Interviewer: What is the target?

Designer: A VRR-NUC domain-containing protein. The site spans strands, neighbouring loops and a helix, and the binder is a 63-residue, two-helix minibinder.

Interviewer: The target sequence is MLESEFQNKLIQELKRMFKGCIVTKLDSSHIQGIPDLLILYNDKWATLECKKSVRAKKQPNQEYYVGRMNEMSFSRFICPENKEEVLHDLQQAFCS

The starting binder is RSESEIESLARSISRFVRELSRLIRKLYSKNGDDGEISDEIEEAVSKAKNIIYELFEALSEER

Co-folded model of the target and the binder:
Amino acid sequence: MLESEFQNKLIQELKRMFKGCIVTKLDSSHIQGIPDLLILYNDKWATLECKKSVRAKKQPNQEYYVGRMNEMSFSRFICPENKEEVLHDLQQAFCS
Amino acid sequence: RSESEIESLARSISRFVRELSRLIRKLYSKNGDDGEISDEIEEAVSKAKNIIYELFEALSEER
Repeated sequence: MLESEFQNKLIQELKRMFKGCIVTKLDSSHIQGIPDLLILYNDKWATLECKKSVRAKKQPNQEYYVGRMNEMSFSRFICPENKEEVLHDLQQAFCS
Repeated sequence: RSESEIESLARSISRFVRELSRLIRKLYSKNGDDGEISDEIEEAVSKAKNIIYELFEALSEER
């Protein structure tokens, strides 16, 4: 599965899980290595970096940004193999 | 210093997300002029993204 195909399916799944949420793409041309997606729901926000598999290479900048963002709110690498775990954790974060 | 700036940006994001949440609830409850509310939501999303980019810029400088 292409990373873009996974991302598009994930966006639709997020909208089903969190009705009324906003899912929008971040433009990495501003700052290389930032997460792909920003999710806004109620009074909370999260970022997700999509990978086509758990084995996909993570760039050092991506790991830094995901790590720092997860300290402030919720941020994860997400791929088909860990999607269910990450979405479960996200639901707990968004729904208290 | 940069940590204080990062915390300030994160609070700004939270404020915009709360306002966005209010607009979304308003859209769902009114059912009326969806075009105007949708424009306000798009503008709020754009502002939140700009603050997010500022936060990432601050983090890139921290490295």

How do they meet?

Designer: Binder helix 1 lies mainly against target I22, L40 and W45 and the N42–D43 loop. Helix 2 runs from target T24 and L26 to the helix carrying Y64, Y65 and R68. All structures and binding effects here are computed, not measured. Changes are always in the binder, and the residues they touch are the target's.

Interviewer: In helix 2, Y53 touches L26, D27 and I34 and hydrogen-bonds to D27's backbone. Y53Q would impair recognition. True?

Designer: True, predicted recognition is impaired. Glutamine only grazes D27, I31 and I34 and loses the hydrogen bond. The ring probably supplies the breadth to cover this loop.

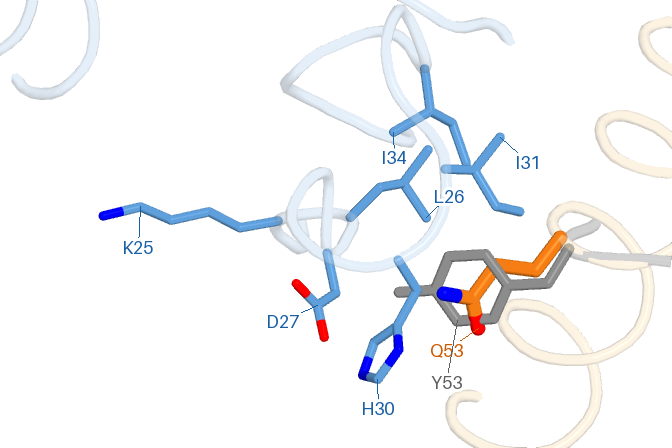
Y53Q near target L26, D27 and I34, with the old side chain gray, the new orange and target residues blue. The close-ups each come from a single predicted structure, whose polar contacts are dashed; the text counts only contacts that most of the models share.

Interviewer: Early in helix 1, I6 rests against M72. Does I6A help or hurt?

Designer: It helps in the prediction, becoming the running best. Alanine just brushes R68 and M72. Binder L55 gains target W45, though binder E3 loses its salt bridge to R68. Less bulk may let the helices settle differently.

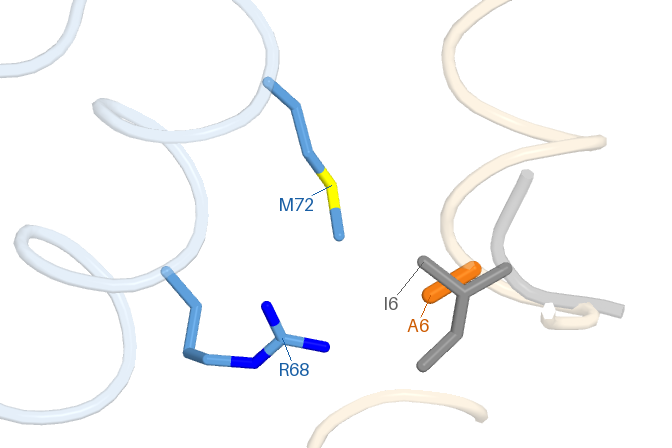
I6A beside target R68 and M72.

Interviewer: V17, in helix 1, touches L40 and D43. Is binding increased, decreased or unchanged with V17A?

Designer: Increased, as computed, so it is kept. Alanine retains both contacts, and new hydrogen bonds join the backbones of binder A10 and R18 to target W45 and N42 respectively. The helix plausibly sits closer.

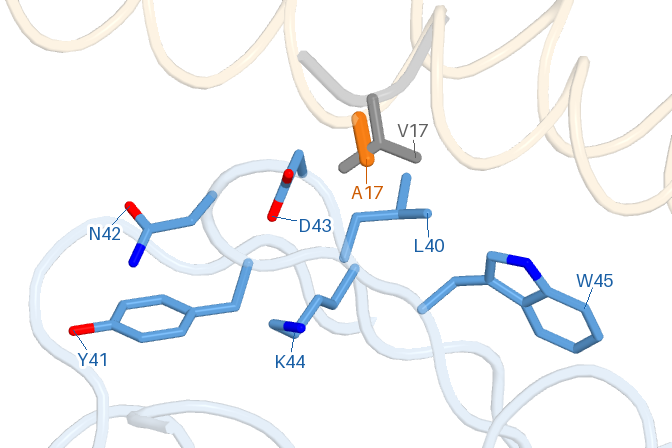
V17A with target L40, N42, D43 and W45.

Interviewer: F56, in helix 2, meets I31, G33, I34 and Y65. What is the net effect of F56L?

Designer: No net effect is predicted, so F56 stays. Leucine contacts I34, Y65 and M69, suggesting that this hydrophobic patch does not require a ring.

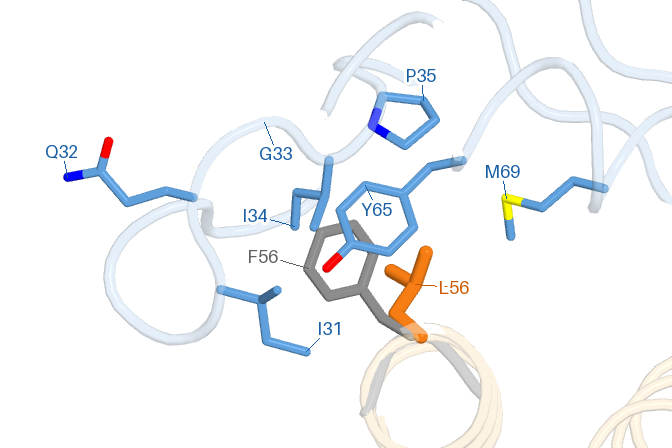
F56L among target I31, I34, Y65 and M69.

Interviewer: Helix 2's K49 touches T24 and L26 and hydrogen-bonds to K25's backbone, while terminal R63 touches Y64. Does K49Q with R63Y hurt binding?

Designer: Yes, the pair hurts modelled binding. Glutamine hydrogen-bonds to T24 but gives up K25 and L26, and tyrosine meets N61 and Y64. Lysine's reach may matter, but neither change is isolated.

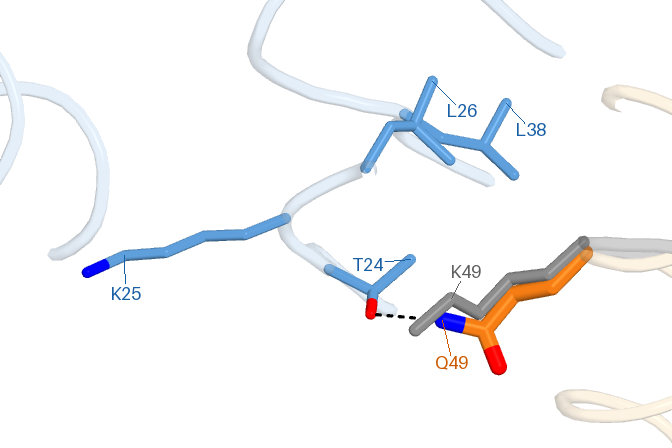
K49Q beside target T24, K25 and L26.

Interviewer: I24, in helix 1, covers G20 and I22. I24H would impair recognition. True?

Designer: True, recognition is expected to suffer. Histidine hydrogen-bonds to G20's backbone but leaves I22. The polar bond apparently cannot repay the lost hydrophobic contact.

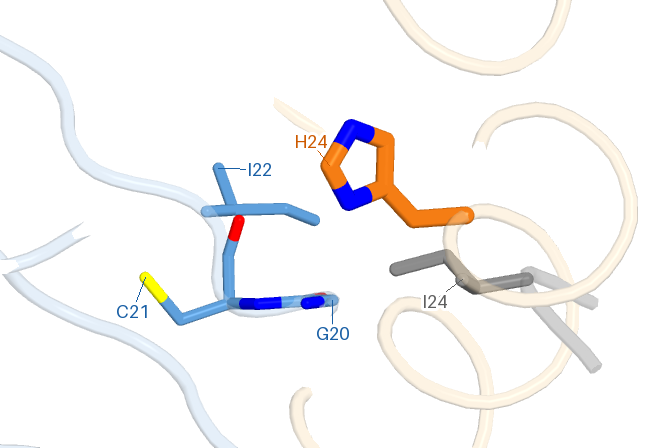
I24H near target G20 and I22.

Interviewer: One turn earlier, L20 lies against L40. Does L20F help or hurt?

Designer: It hurts predicted binding greatly. Phenylalanine keeps L40 and adds I22, so the contacts don't explain the loss. The rigid ring may fit poorly here.

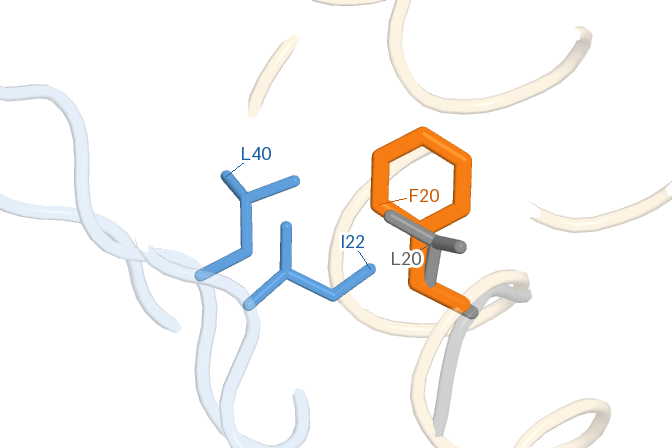
L20F with target I22 and L40.

Interviewer: Helix 1's S21 hydrogen-bonds to N42, and helix 2's L55 touches W45. How would you classify binding with S21T and L55K?

Designer: Sharply decreased, in the prediction. Threonine bonds to N42's backbone, lysine finds no lasting partner, and binder I52 also loses target W45. Putting a charge in a hydrophobic cluster is the likelier cause, though the changes come together.

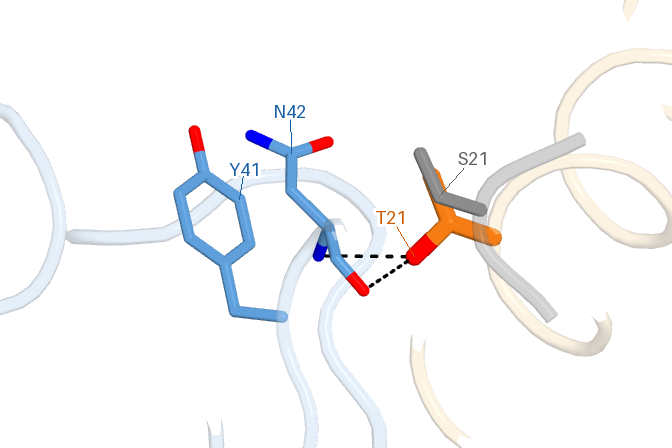
S21T beside target Y41 and N42.

Interviewer: Late in helix 2, L59 touches Y65, R68 and M69, and its backbone hydrogen-bonds to Y64. What is the net effect of L59P?

Designer: A large net loss in computed binding. Proline holds none of those contacts. Lacking a backbone amide hydrogen, it probably distorts the helix too.

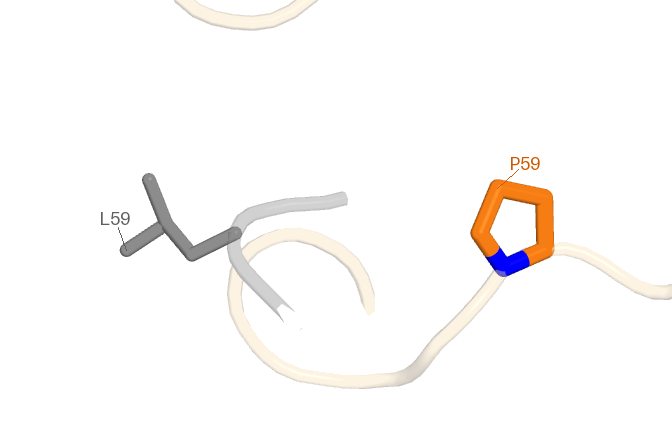
L59P, with the old binder laid onto the new pose.

Interviewer: Helix 2's A48 grazes L38 and L40, and R63 touches Y64. Does A48W with R63T hurt binding?

Designer: Yes, predicted binding falls steeply. Tryptophan reaches L38, L40 and W45, and threonine keeps Y64, but binder A10 loses its bond to W45 and binder A17 leaves L40 and D43. Tryptophan may wedge helix 1 away, although R63T could contribute.

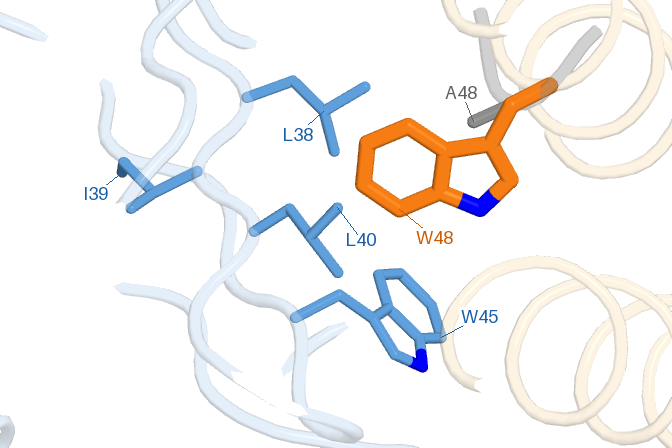
A48W among target L38, L40 and W45.

Interviewer: I13, in helix 1, leans on W45. I13H would impair recognition. True?

Designer: True, modelled recognition is severely impaired. Histidine touches M72 instead, and binder A10 and A17 lose the same contacts as in the previous step. A nonpolar side chain against target W45 seems to seat this helix.

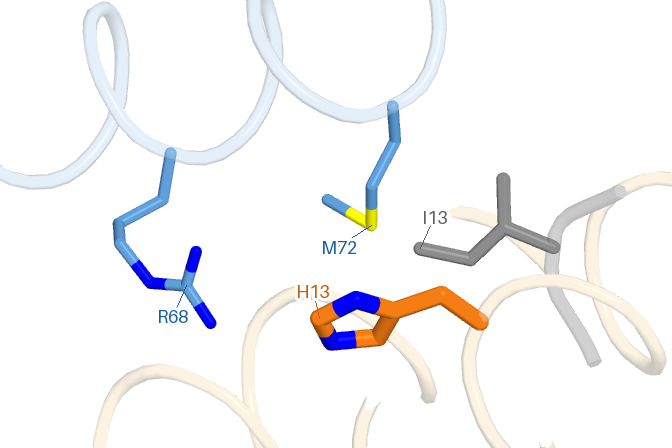
I13H near target R68 and M72, with the old binder laid onto the new pose.

Interviewer: Back at A48, with its faint contact to L38 and L40, does A48V help or hurt?

Designer: Neither, by prediction, so alanine stays. Valine engages L40 while binder A17 loses it, possibly an even trade.

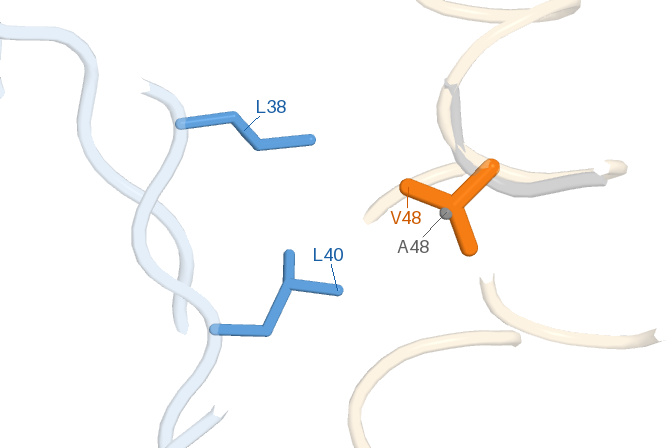
A48V beside target L38 and L40.

Interviewer: Now take that same A48, plus F56 against I31, G33, I34 and Y65. How would you classify binding with A48G and F56L?

Designer: Unchanged, as computed, and neither is kept. Glycine has no stable contact, and leucine again meets I34, Y65 and M69. Since F56L alone is also neutral, alanine's methyl probably contributes little.

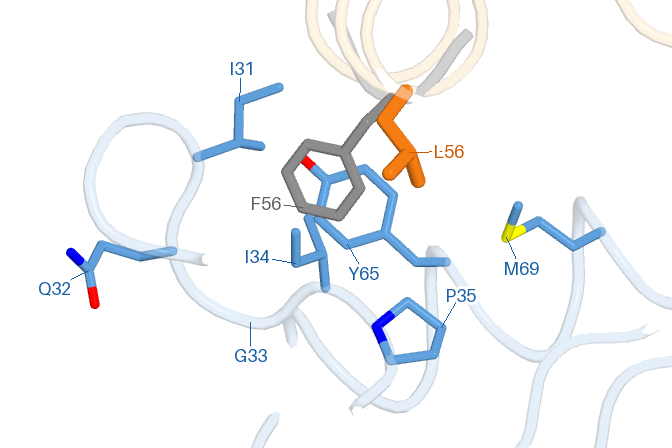
F56L with target I31, I34, Y65 and M69.

Interviewer: I41, in helix 2, only skims I22. What is the net effect of I41W?

Designer: A large predicted loss. Tryptophan contacts I22 more fully, and hydrogen bonds around target N42 rearrange. That doesn't clearly explain the drop, though the bulk might disturb how the binder's helices fit together.

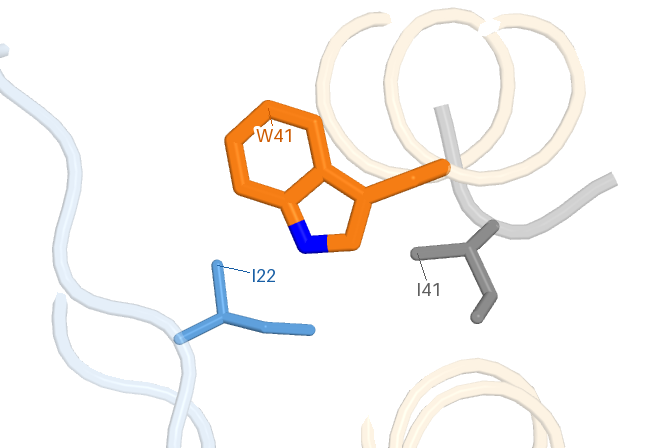
I41W next to target I22.

Interviewer: In helix 1, I13 rests on W45 and Y28 now just brushes G20. Does I13V with Y28E hurt binding?

Designer: No, the pair helps predicted binding and joins the running best. Valine keeps W45, and glutamate lightly touches K19 and G20. Valine may fit more snugly, or glutamate may benefit from K19's positive charge. Neither can take the credit alone.

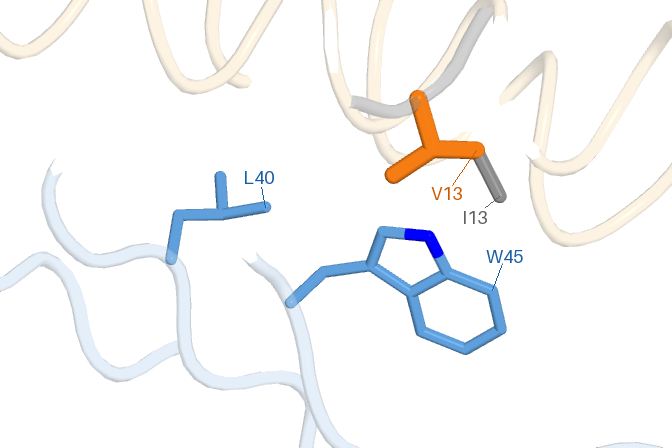
I13V near target L40 and W45.

Interviewer: Terminal R63 now hydrogen-bonds to N61 and touches Y64. R63Q would impair recognition. True?

Designer: Not true. Modelled recognition stays steady, and arginine remains. Glutamine keeps Y64 without the hydrogen bond, which is perhaps worth little at a chain end.

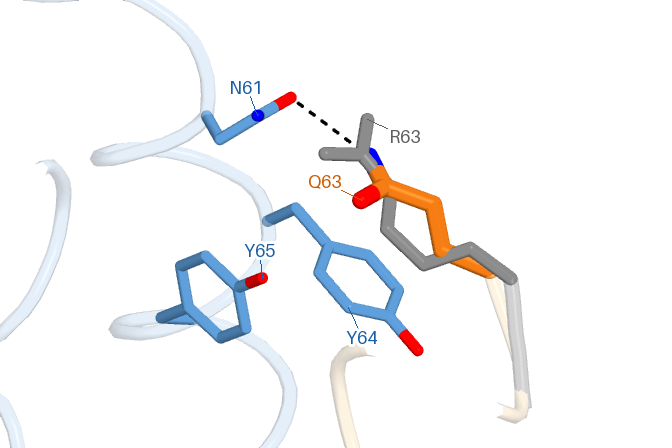
R63Q beside target N61 and Y64.

Interviewer: F56 still meets I31, G33, I34 and Y65. Does F56A help or hurt?

Designer: Neither, in the prediction, so it is not carried forward. Even alanine touches I31, I34 and Y65, while binder K49 and Y53 gain target L26 and H30 respectively. Those neighbours may compensate for the missing ring.

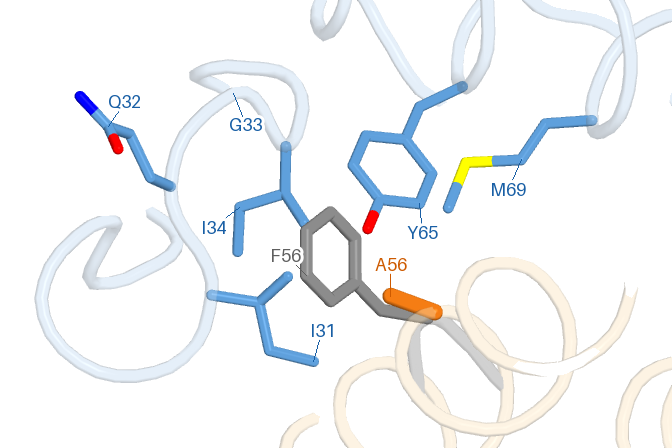
F56A among target I31, I34 and Y65.

Interviewer: S21 hydrogen-bonds to N42, and A48 grazes L40. Is binding increased, decreased or unchanged with S21Q and A48I?

Designer: Computed binding is unchanged, so the running best stands. Glutamine keeps the N42 bond, and isoleucine engages L40. Binder K49 gains a hydrogen bond to T24, but binder A10 and R18 lose their backbone bonds to the target. The gains and losses may cancel.

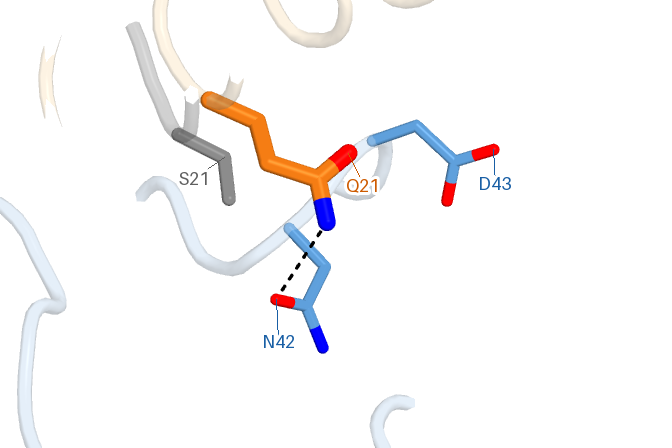
S21Q near target N42 and D43.

Interviewer: Which design is best overall?

Designer: The one carrying I6A, I13V, V17A and Y28E. It is predicted to bind far better than the start, with a confidently modelled interface.

Its sequence is RSESEAESLARSVSRFARELSRLIRKLESKNGDDGEISDEIEEAVSKAKNIIYELFEALSEER

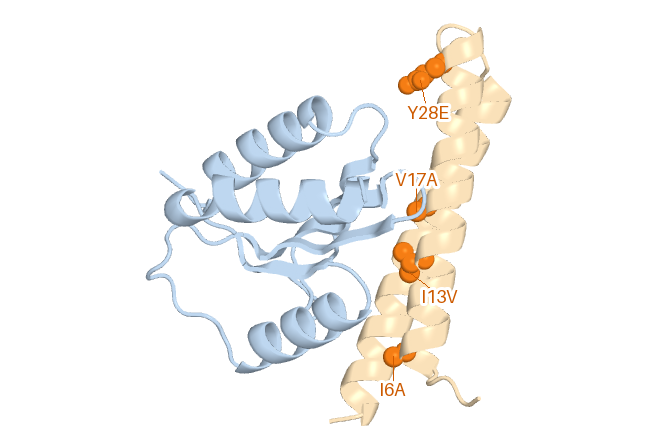
The final complex, with the target pale blue, the binder pale orange and side chains that differ from the start as orange spheres.

Interviewer: What does this target want from a binder?

Designer: On helix 1, the predictions favor compact side chains: alanine at 6 and 17 and an aliphatic residue at 13, facing target M72, L40 and W45. They also favor aliphatic L20 and I24 over target L40 and I22, with a hydrogen-bonding residue at 21 for target N42.

On helix 2, they favor tyrosine at 53 against the target's D27 loop and leucine at 59 against its helix. Binder K49, L55 and E28 have support only from paired changes. Position 56 tolerates smaller nonpolar residues, 63 accepts glutamine, and 48 accepts glycine through isoleucine in the combinations tried.

Avoid large rings at 20, 41 and probably 48, histidine at 13 or 24, proline at 59, and probably charge at 55. Extra contact from a bigger side chain does not by itself improve predicted binding here.